# A nanobody against a Sphingomonas winged helix-turn-helix protein

The starting design is a nanobody (VHH) that sits across a helix and the following loop of a winged helix-turn-helix domain-containing protein from Sphingomonas. All structures and effects on binding described here are inferred by computation, not observed in experiments.

Target sequence: MTLGDLRIDPVERRVEREGRAIALLPREYALLLHLARSAGRSIAREELLAAVWGLRFDPGTNVVEVHVSRLRAKLDRGFAAPMLVTDKGRGYRLIARADPQP

Starting nanobody: QVQLVESGGGLVQVGGSLRLSCVVSGSVSNILSEGWYRQAPGKRREMVADIDKNGSPEYAGSVKGRFTISRDNAKKTSYLQMNNVKPEDTGVYYCRLLGDYSYWGQGTQVTVSS

Predicted starting complex, target first:
């Protein structure tokens, strides 16, 4: 699977951005894969809980937010164009193209 | 409102040293890292150095051993110490704050001359 500069190999669970390997823990990988399959769409916290953690209720923790933060640090640190964006009040989105610098 | 203001750019001779500063004003939650990026004419903006919330630095291979990133939390300021500069280091240097969003400064020009 290719999404802009991002390559995801679901068989070997390998992730690369611009040829740089991104080492993800299993839950971080599952989060990335779900966002990538819906690239460009804002995914609500509740959908991520169900899809990635198998939870159909709010656990009362910040587990989604913590994992998004960890994933963003690994995915976007060192790259000028962010790929994991927060849509305030709606959820999270993985964008396929690098935006121009401001 | 979050603002990042770079300073310390200018003309420097090959082999010389220069220190860039980036002052952050405003409130930012969930800071993951702070970094310095540069853009040469006709090239993409690229990472030079980055320091995460735990103080762990990362450098582009072309600057390792010559540049050092550091942070003064009390002053909300990051520094890029550039030593033994080369012509390839010429470009506009931007500071970046990575959090829930990416925040950028306006850039400061560094020109390395013979």
């Amino acid at each position: 699977m290719t999404l802009g500069d991002l390559r995801i190999d679901p068989v070997e669970r390998r992730v690369e951005r611009e040829g740089r390997a991104i080492a993800l823990l299993p839950r971080e990988y599952a989060l990335l894969l779900h966002l990538a399959r819906s690239a460009g769409r804002s995914i609500a916290r509740e959908e991520l809980l169900a899809a990635v953690w198998g939870l159909r209720f709010d656990p009362g923790t910040n587990v989604v937010e913590v994992h998004v933060s960890r994933l963003r640090a690994k995915l976007d640190r060192g790259f000028a164009a962010p790929m994991l964006v927060t849509d305030k009040g709606r959820g999270y989105r993985l964008i396929a193209r690098a935006d121009p610098q401001p | 409102q979050v603002q990042l203001v770079e300073s310390g750019g200018g003309l420097v001779q090959v082999g010389g040293s220069l220190r860039l500063s980036c002052v952050v004003s405003g409130s930012v939650s969930n800071i993951l890292s702070e970094g310095w990026y540069r853009q040469a004419p006709g090239k993409r903006r690229e990472m030079v150095a980055d320091i995460d919330k735990n103080g762990s630095p990362e450098y582009a291979g072309s600057v390792k051993g010559r540049f050092t990133i550091s942070r003064d939390n009390a002053k909300k300021t990051s520094y890029l110490q550039m030593n033994n500069v080369k012509p390839e280091d010429t470009g506009v240097y931007y500071c970046r704050l990575l959090g829930d969003y990416s925040y950028w400064g306006q850039g400061t020009q560094v020109t390395v001359s013979s």

Residues are numbered sequentially along each chain, not by an antibody convention. The nanobody's second binding loop, CDR2, surrounds target R77 with the acidic residues D50, D52 and E58. L32 in CDR1 and L98 in CDR3 rest against the target helix, while D100 in CDR3 pairs with target R72. Framework residues Y37, R45, M47 and W104 cover the target loop from G78 to A80, and framework R44 forms a salt bridge with target E18.

Each mutant is made from the working design, the best design so far, and is compared with it.

## CDR3 and CDR2 against the target's arginines

The first mutant combines S33→F in CDR1 with D100→E in CDR3. S33 only grazes target R77, whereas D100 forms a salt bridge with target R72. The mutant ranks lower, and the calculation cannot place it reliably on the target. The bulky ring may crowd the interface, or the longer acid may fit less well, but the two effects cannot be separated.

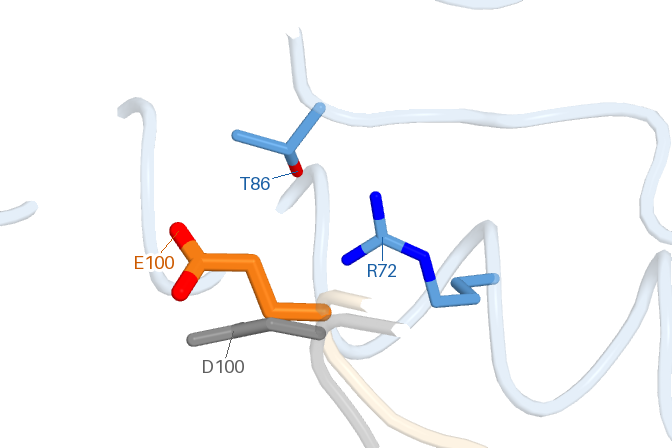
Binder substitution D100→E beside target R72 and T86, with the old side chain in gray, the new one in orange and target residues in blue. In every panel, a dashed line is a polar contact in that particular model; a bond that most other predictions lack is treated as absent in the text.

L98→N alters a CDR3 leucine that lies against target D76 and R77. Predicted binding is weaker, and no dependable model of the complex emerges. Asparagine is similar in size to leucine but polar, so a plausible cost is the loss of nonpolar contact with the carbon portions of those target residues.

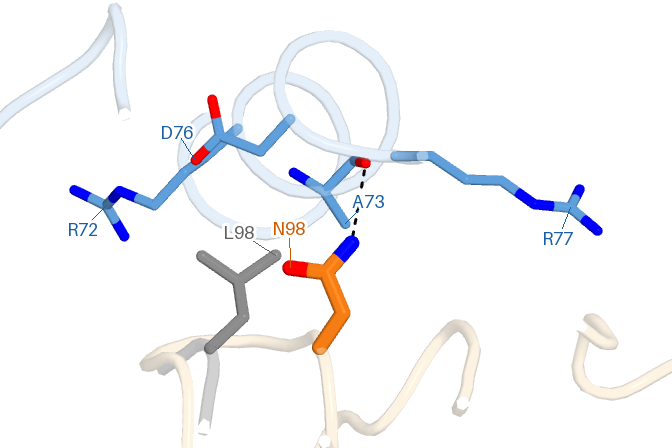
Binder substitution L98→N, with target R72, A73, D76 and R77.

The next mutant pairs E58→W in CDR2 with G99→W in CDR3. E58 makes salt bridges to target R20 and R77, and G99 scarcely reaches target R72. The pair is strongly disfavored by the calculation, and its contacts are uncertain. Either the loss of a complementary charge or the addition of large rings could be responsible.

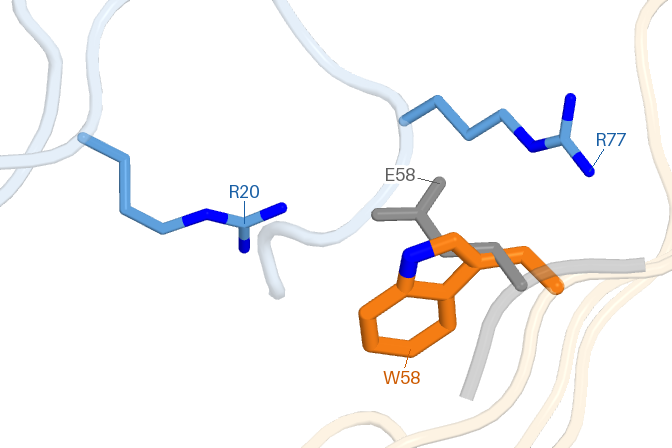
Binder substitution E58→W, with target R20 and R77.

S56→H changes a CDR2 residue that has a backbone hydrogen bond with target R77. The ranking is essentially unchanged, and the working design keeps its serine. Histidine preserves the bond, as is reasonable for an interaction made through the main chain.

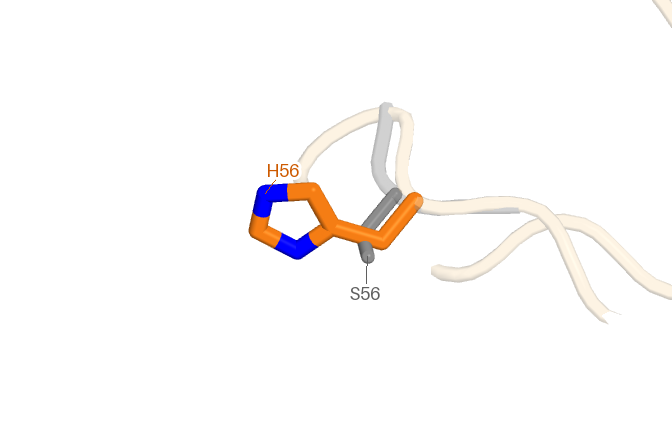
Binder substitution S56→H, with no target residue near enough to be drawn.

In CDR3, Y101→I replaces a tyrosine that lightly brushes target T86 and K88. This substitution is computed to be unfavorable and leaves the nanobody's placement unresolved. Such marginal contacts do not readily explain the result. One possibility is that the β-branched isoleucine alters the shape of the loop.

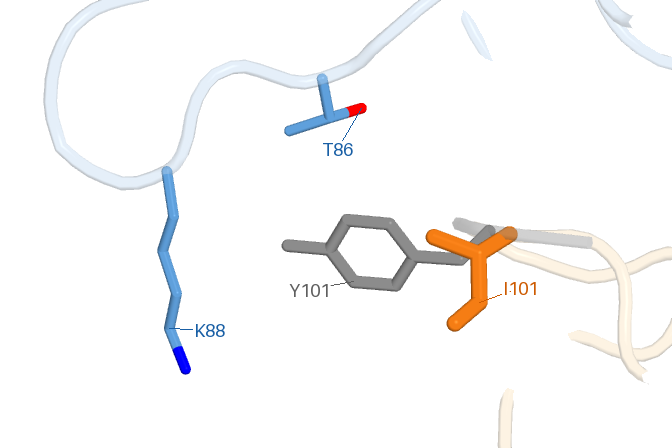
Binder substitution Y101→I, with target T86 and K88.

S56→I puts a hydrophobic side chain on the CDR2 position whose backbone bonds to target R77. Predicted binding stays about the same, so serine is again retained. The hydrogen bond persists here too. With serine, histidine and isoleucine ranking alike, the side chain probably contributes little.

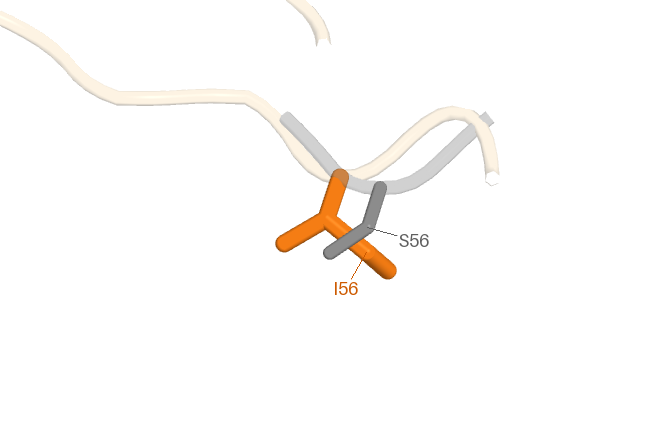
Binder substitution S56→I, with no target residue within drawing range.

D52→W exchanges a CDR2 aspartate that both presses against target R77 and forms a salt bridge with it. The mutant ranks far lower and has no reliably modelled position on the target. Tryptophan cannot balance the arginine's positive charge, and it may also be too large for the space.

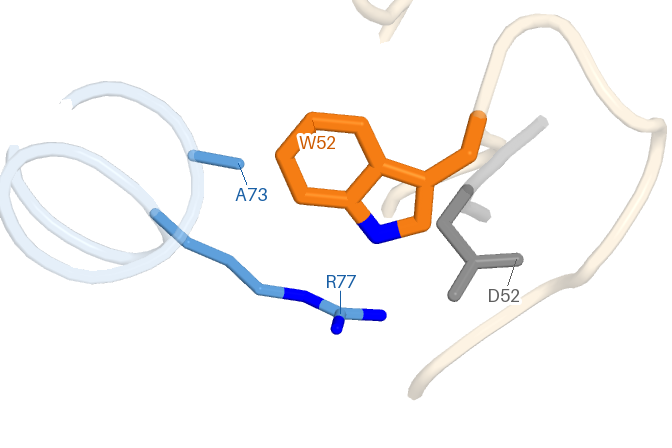
Binder substitution D52→W, with target A73 and R77.

## The target helix and the loop that follows it

L32→I in CDR1 is made together with R96→Y in CDR3. L32 contacts target R72 and A73, while R96 donates hydrogen bonds to the backbone of target D76 and F79. The calculation disfavors this mutant and yields no trustworthy arrangement of the two proteins. Moving the branch point at position 32 could disturb packing, and a rigid ring at position 96 could fit the target loop poorly. Neither substitution is tested alone.

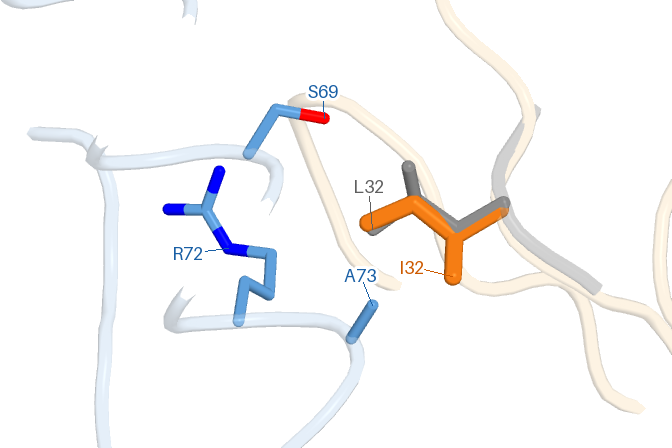
Binder substitution L32→I, with target S69, R72 and A73.

S33→E and L98→K introduce charges into CDR1 and CDR3. The serine makes only glancing contact with target R77, and the leucine rests on target D76 and R77. Predicted binding is much weaker, with no well-defined complex to inspect. On paper, glutamate could pair with the target arginine and lysine with the target aspartate. Burying a charge strips away its water, however, and either new residue may lack the geometry to repay that cost.

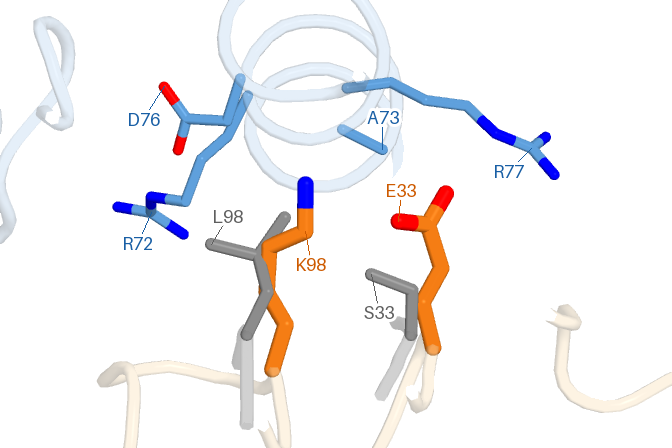
Binder substitutions L98→K and S33→E, with target R72, A73, D76 and R77.

R96→M replaces the CDR3 arginine that bonds to the backbone of target D76 and F79. The mutant ranks higher and becomes the working design. M96 packs against target P82, and the surrounding contacts adjust. Binder G99 and D100 gain backbone hydrogen bonds with target R72, and binder E58 settles against target R77. Hydrogen bonds from binder Y37 to target G78 and from binder D50 to target R77 are lost. Methionine is flexible like arginine but uncharged, so it may fill this space without burying a positive charge near the target's own arginines.

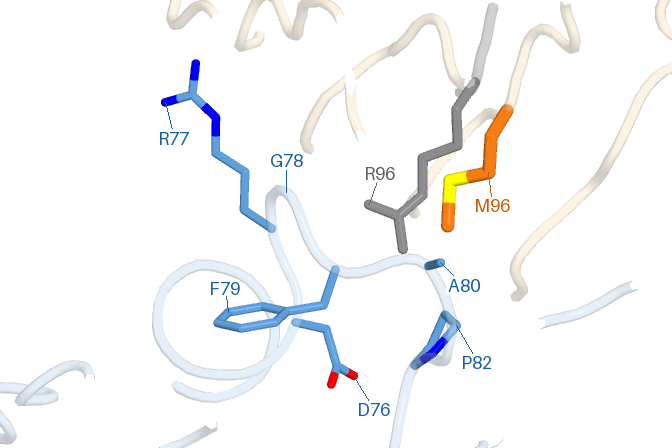
Binder substitution R96→M, with target D76 through A80 and P82.

With M96 in place, D52→L substitutes the CDR2 aspartate that touches and pairs with target R77. The change is computed to be highly unfavorable, and the contacts cannot be assigned with confidence. Leucine is much closer to aspartate in size than tryptophan is, yet both carry a large penalty. The missing negative charge is the likeliest common cause.

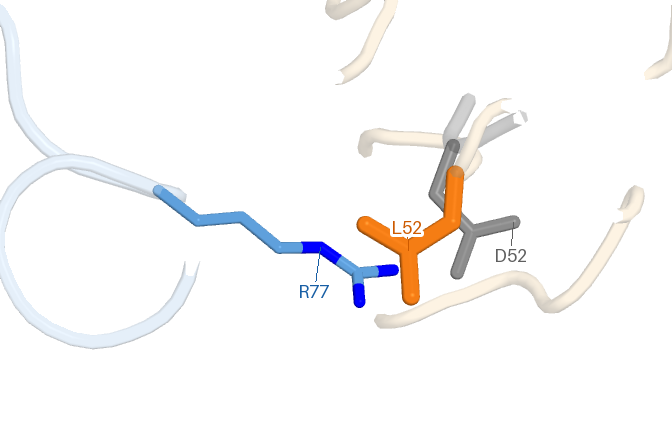
Binder substitution D52→L, with target R77.

L32→Y places an aromatic ring where the CDR1 leucine meets target R72 and A73. This mutant ranks far below the working design, and no convincing docked structure is found. A helix surface at an alanine allows a close approach but has little flexibility, so tyrosine may be too long and rigid to fit.

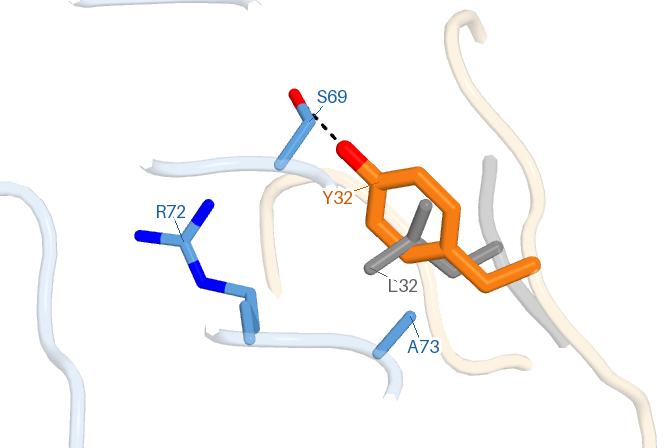
Binder substitution L32→Y, with target S69, R72 and A73.

## The edge of CDR2 and the CDR3 turn

E58→Q in CDR2 is combined with Y101→E in CDR3. In the working design, E58 lies against target R77 and Y101 against target T86. The calculation favors the pair, and both substitutions are carried forward. Q58 keeps the packing with target R77, while E101 only skims target P82. In CDR1, N30 gains a backbone hydrogen bond with target R72, and L32 extends its contact to target D76 and R77. Binder S33 loses its packing with target R77, as does binder Y37 with target G78 and F79. A charge at position 58 thus appears dispensable here, although the gain cannot be assigned to either substitution.

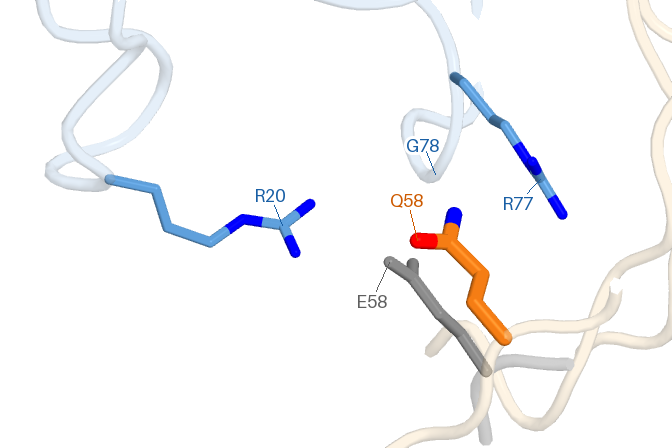
Binder substitution E58→Q, with target R20, R77 and G78.

G99→A adds a methyl group to a CDR3 residue whose backbone bonds to target R72. Predicted binding is stronger, and alanine joins the working design. The same hydrogen bond remains, so the contacts at this position do not explain the gain. Alanine permits fewer backbone conformations than glycine and may help hold the loop in a suitable shape.

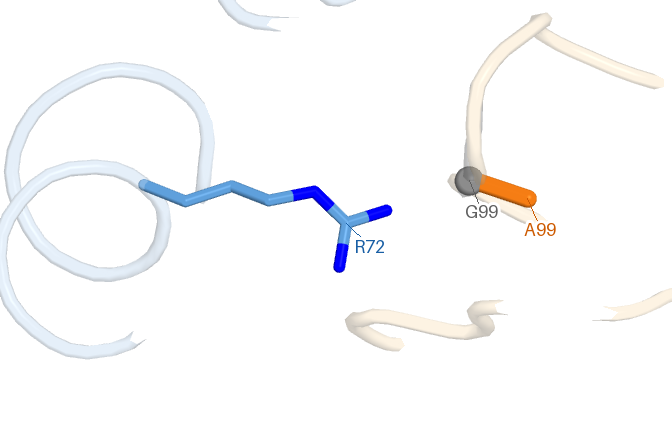
Binder substitution G99→A, with target R72.

D100→E, now made alone, lengthens a CDR3 side chain by one methylene group. At this stage D100 lies against target V85 and T86 and bonds to the backbone of the latter. The mutant ranks lower, so aspartate stays. E100 keeps those contacts and adds a hydrogen bond to target T86. Elsewhere, however, binder N30 loses hydrogen bonds to target R72 and T86, and binder D50 loses its bond to the backbone of target G78. The longer acid seems to make a local gain at the expense of the wider network.

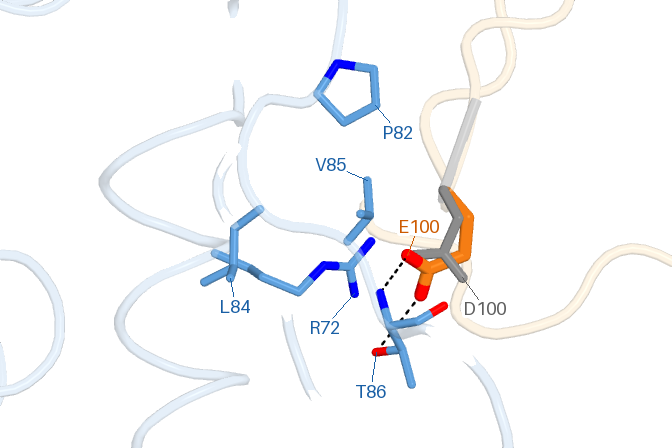
Binder substitution D100→E, with target R72, P82, L84, V85 and T86.

## Beside the target loop

M96→R restores the original CDR3 residue at a position where methionine now contacts target A80. The reversal is strongly disfavored by the calculation. Arginine again bonds to the backbone of target D76 and F79, and the nanobody shifts on the target. Binder S33 and Y37 recover their earlier packing, but binder N30 loses its hydrogen bonds with target R72 and T86. Arginine apparently promotes an orientation that sacrifices these CDR1 contacts, in agreement with the earlier preference for methionine.

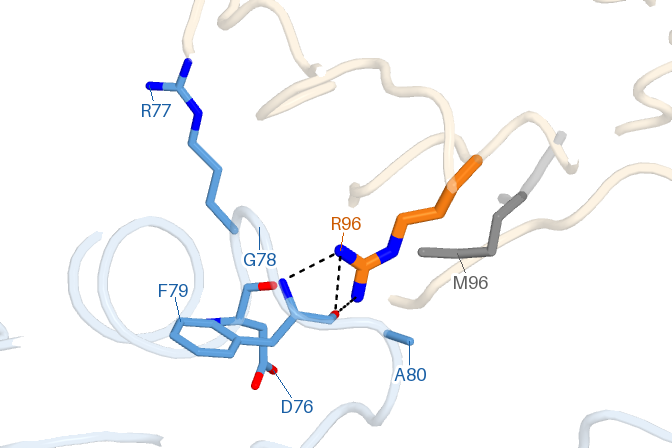
Binder substitution M96→R, with target D76 through A80.

S33→D introduces an acid at the CDR1 serine that lies just within reach of target R77. Predicted binding is far weaker. D33 makes only slight contact with target R77 and G78 and forms no salt bridge, while binder N30 loses its hydrogen bond to target T86. An unpaired carboxylate near the already acidic CDR2 may be costly. The earlier mutants containing F33 and E33 also fit a preference for a small, neutral residue, though each carries a second substitution.

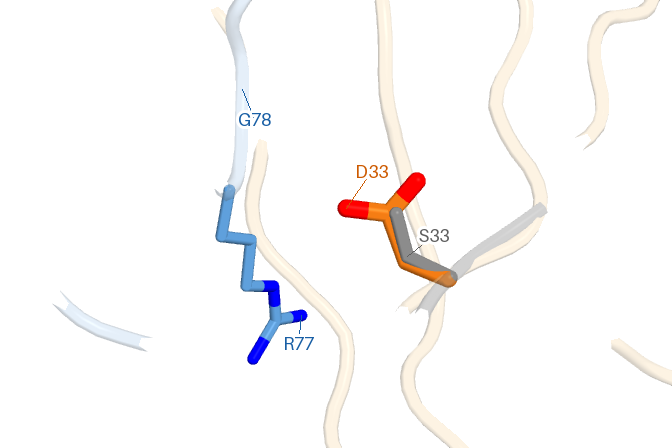
Binder substitution S33→D, with target R77 and G78.

## The interface as a whole

The best design overall carries E58→Q, R96→M, G99→A and Y101→E. It ranks far higher than the starting nanobody, and its interface is predicted with confidence.

Final nanobody: QVQLVESGGGLVQVGGSLRLSCVVSGSVSNILSEGWYRQAPGKRREMVADIDKNGSPQYAGSVKGRFTISRDNAKKTSYLQMNNVKPEDTGVYYCMLLADESYWGQGTQVTVSS

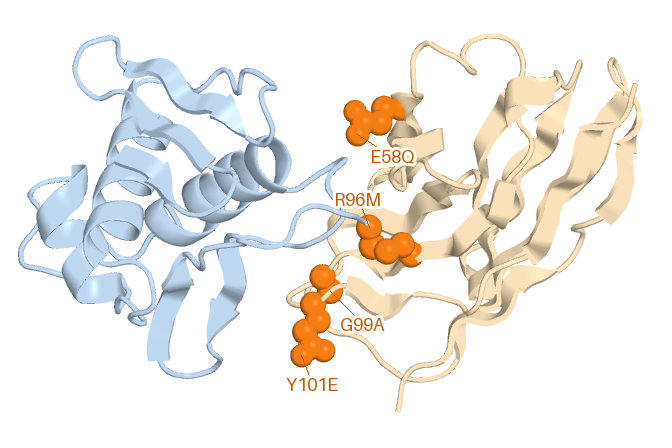
The whole final complex, with the target in pale blue, the binder in pale orange and side chains that differ from the start as orange spheres.

The predictions favor a binder organized around target R77. Binder D50 and D52 supply its salt bridges, Q58 packs beside it, and position 56 contributes a backbone bond with each side chain tried. Leucine is the preferred residue among those tested at binder positions 32 and 98, which together cover the target helix and reach target A81 and P82. Around target A80, the models favor flexible, uncharged M96 alongside the framework aromatics Y37 and W104.

Hydrogen bonds complete the modelled interface. Binder N30 and the small A99 engage target R72, N30 and the short acid D100 engage target T86, and binder Y37 and S102 bond to the backbone of the target loop. Binder Q58 and E101 are supported only as a pair.

The calculations argue against removing the charge at binder position 52, placing a large ring at 32, making 98 polar, lengthening the acid at 100 or returning arginine to 96. They also disfavor an acid at position 33. Even on this arginine-rich surface, proximity to a positive charge is not enough to justify adding a negative one, and a new hydrogen bond must be weighed against the contacts lost elsewhere.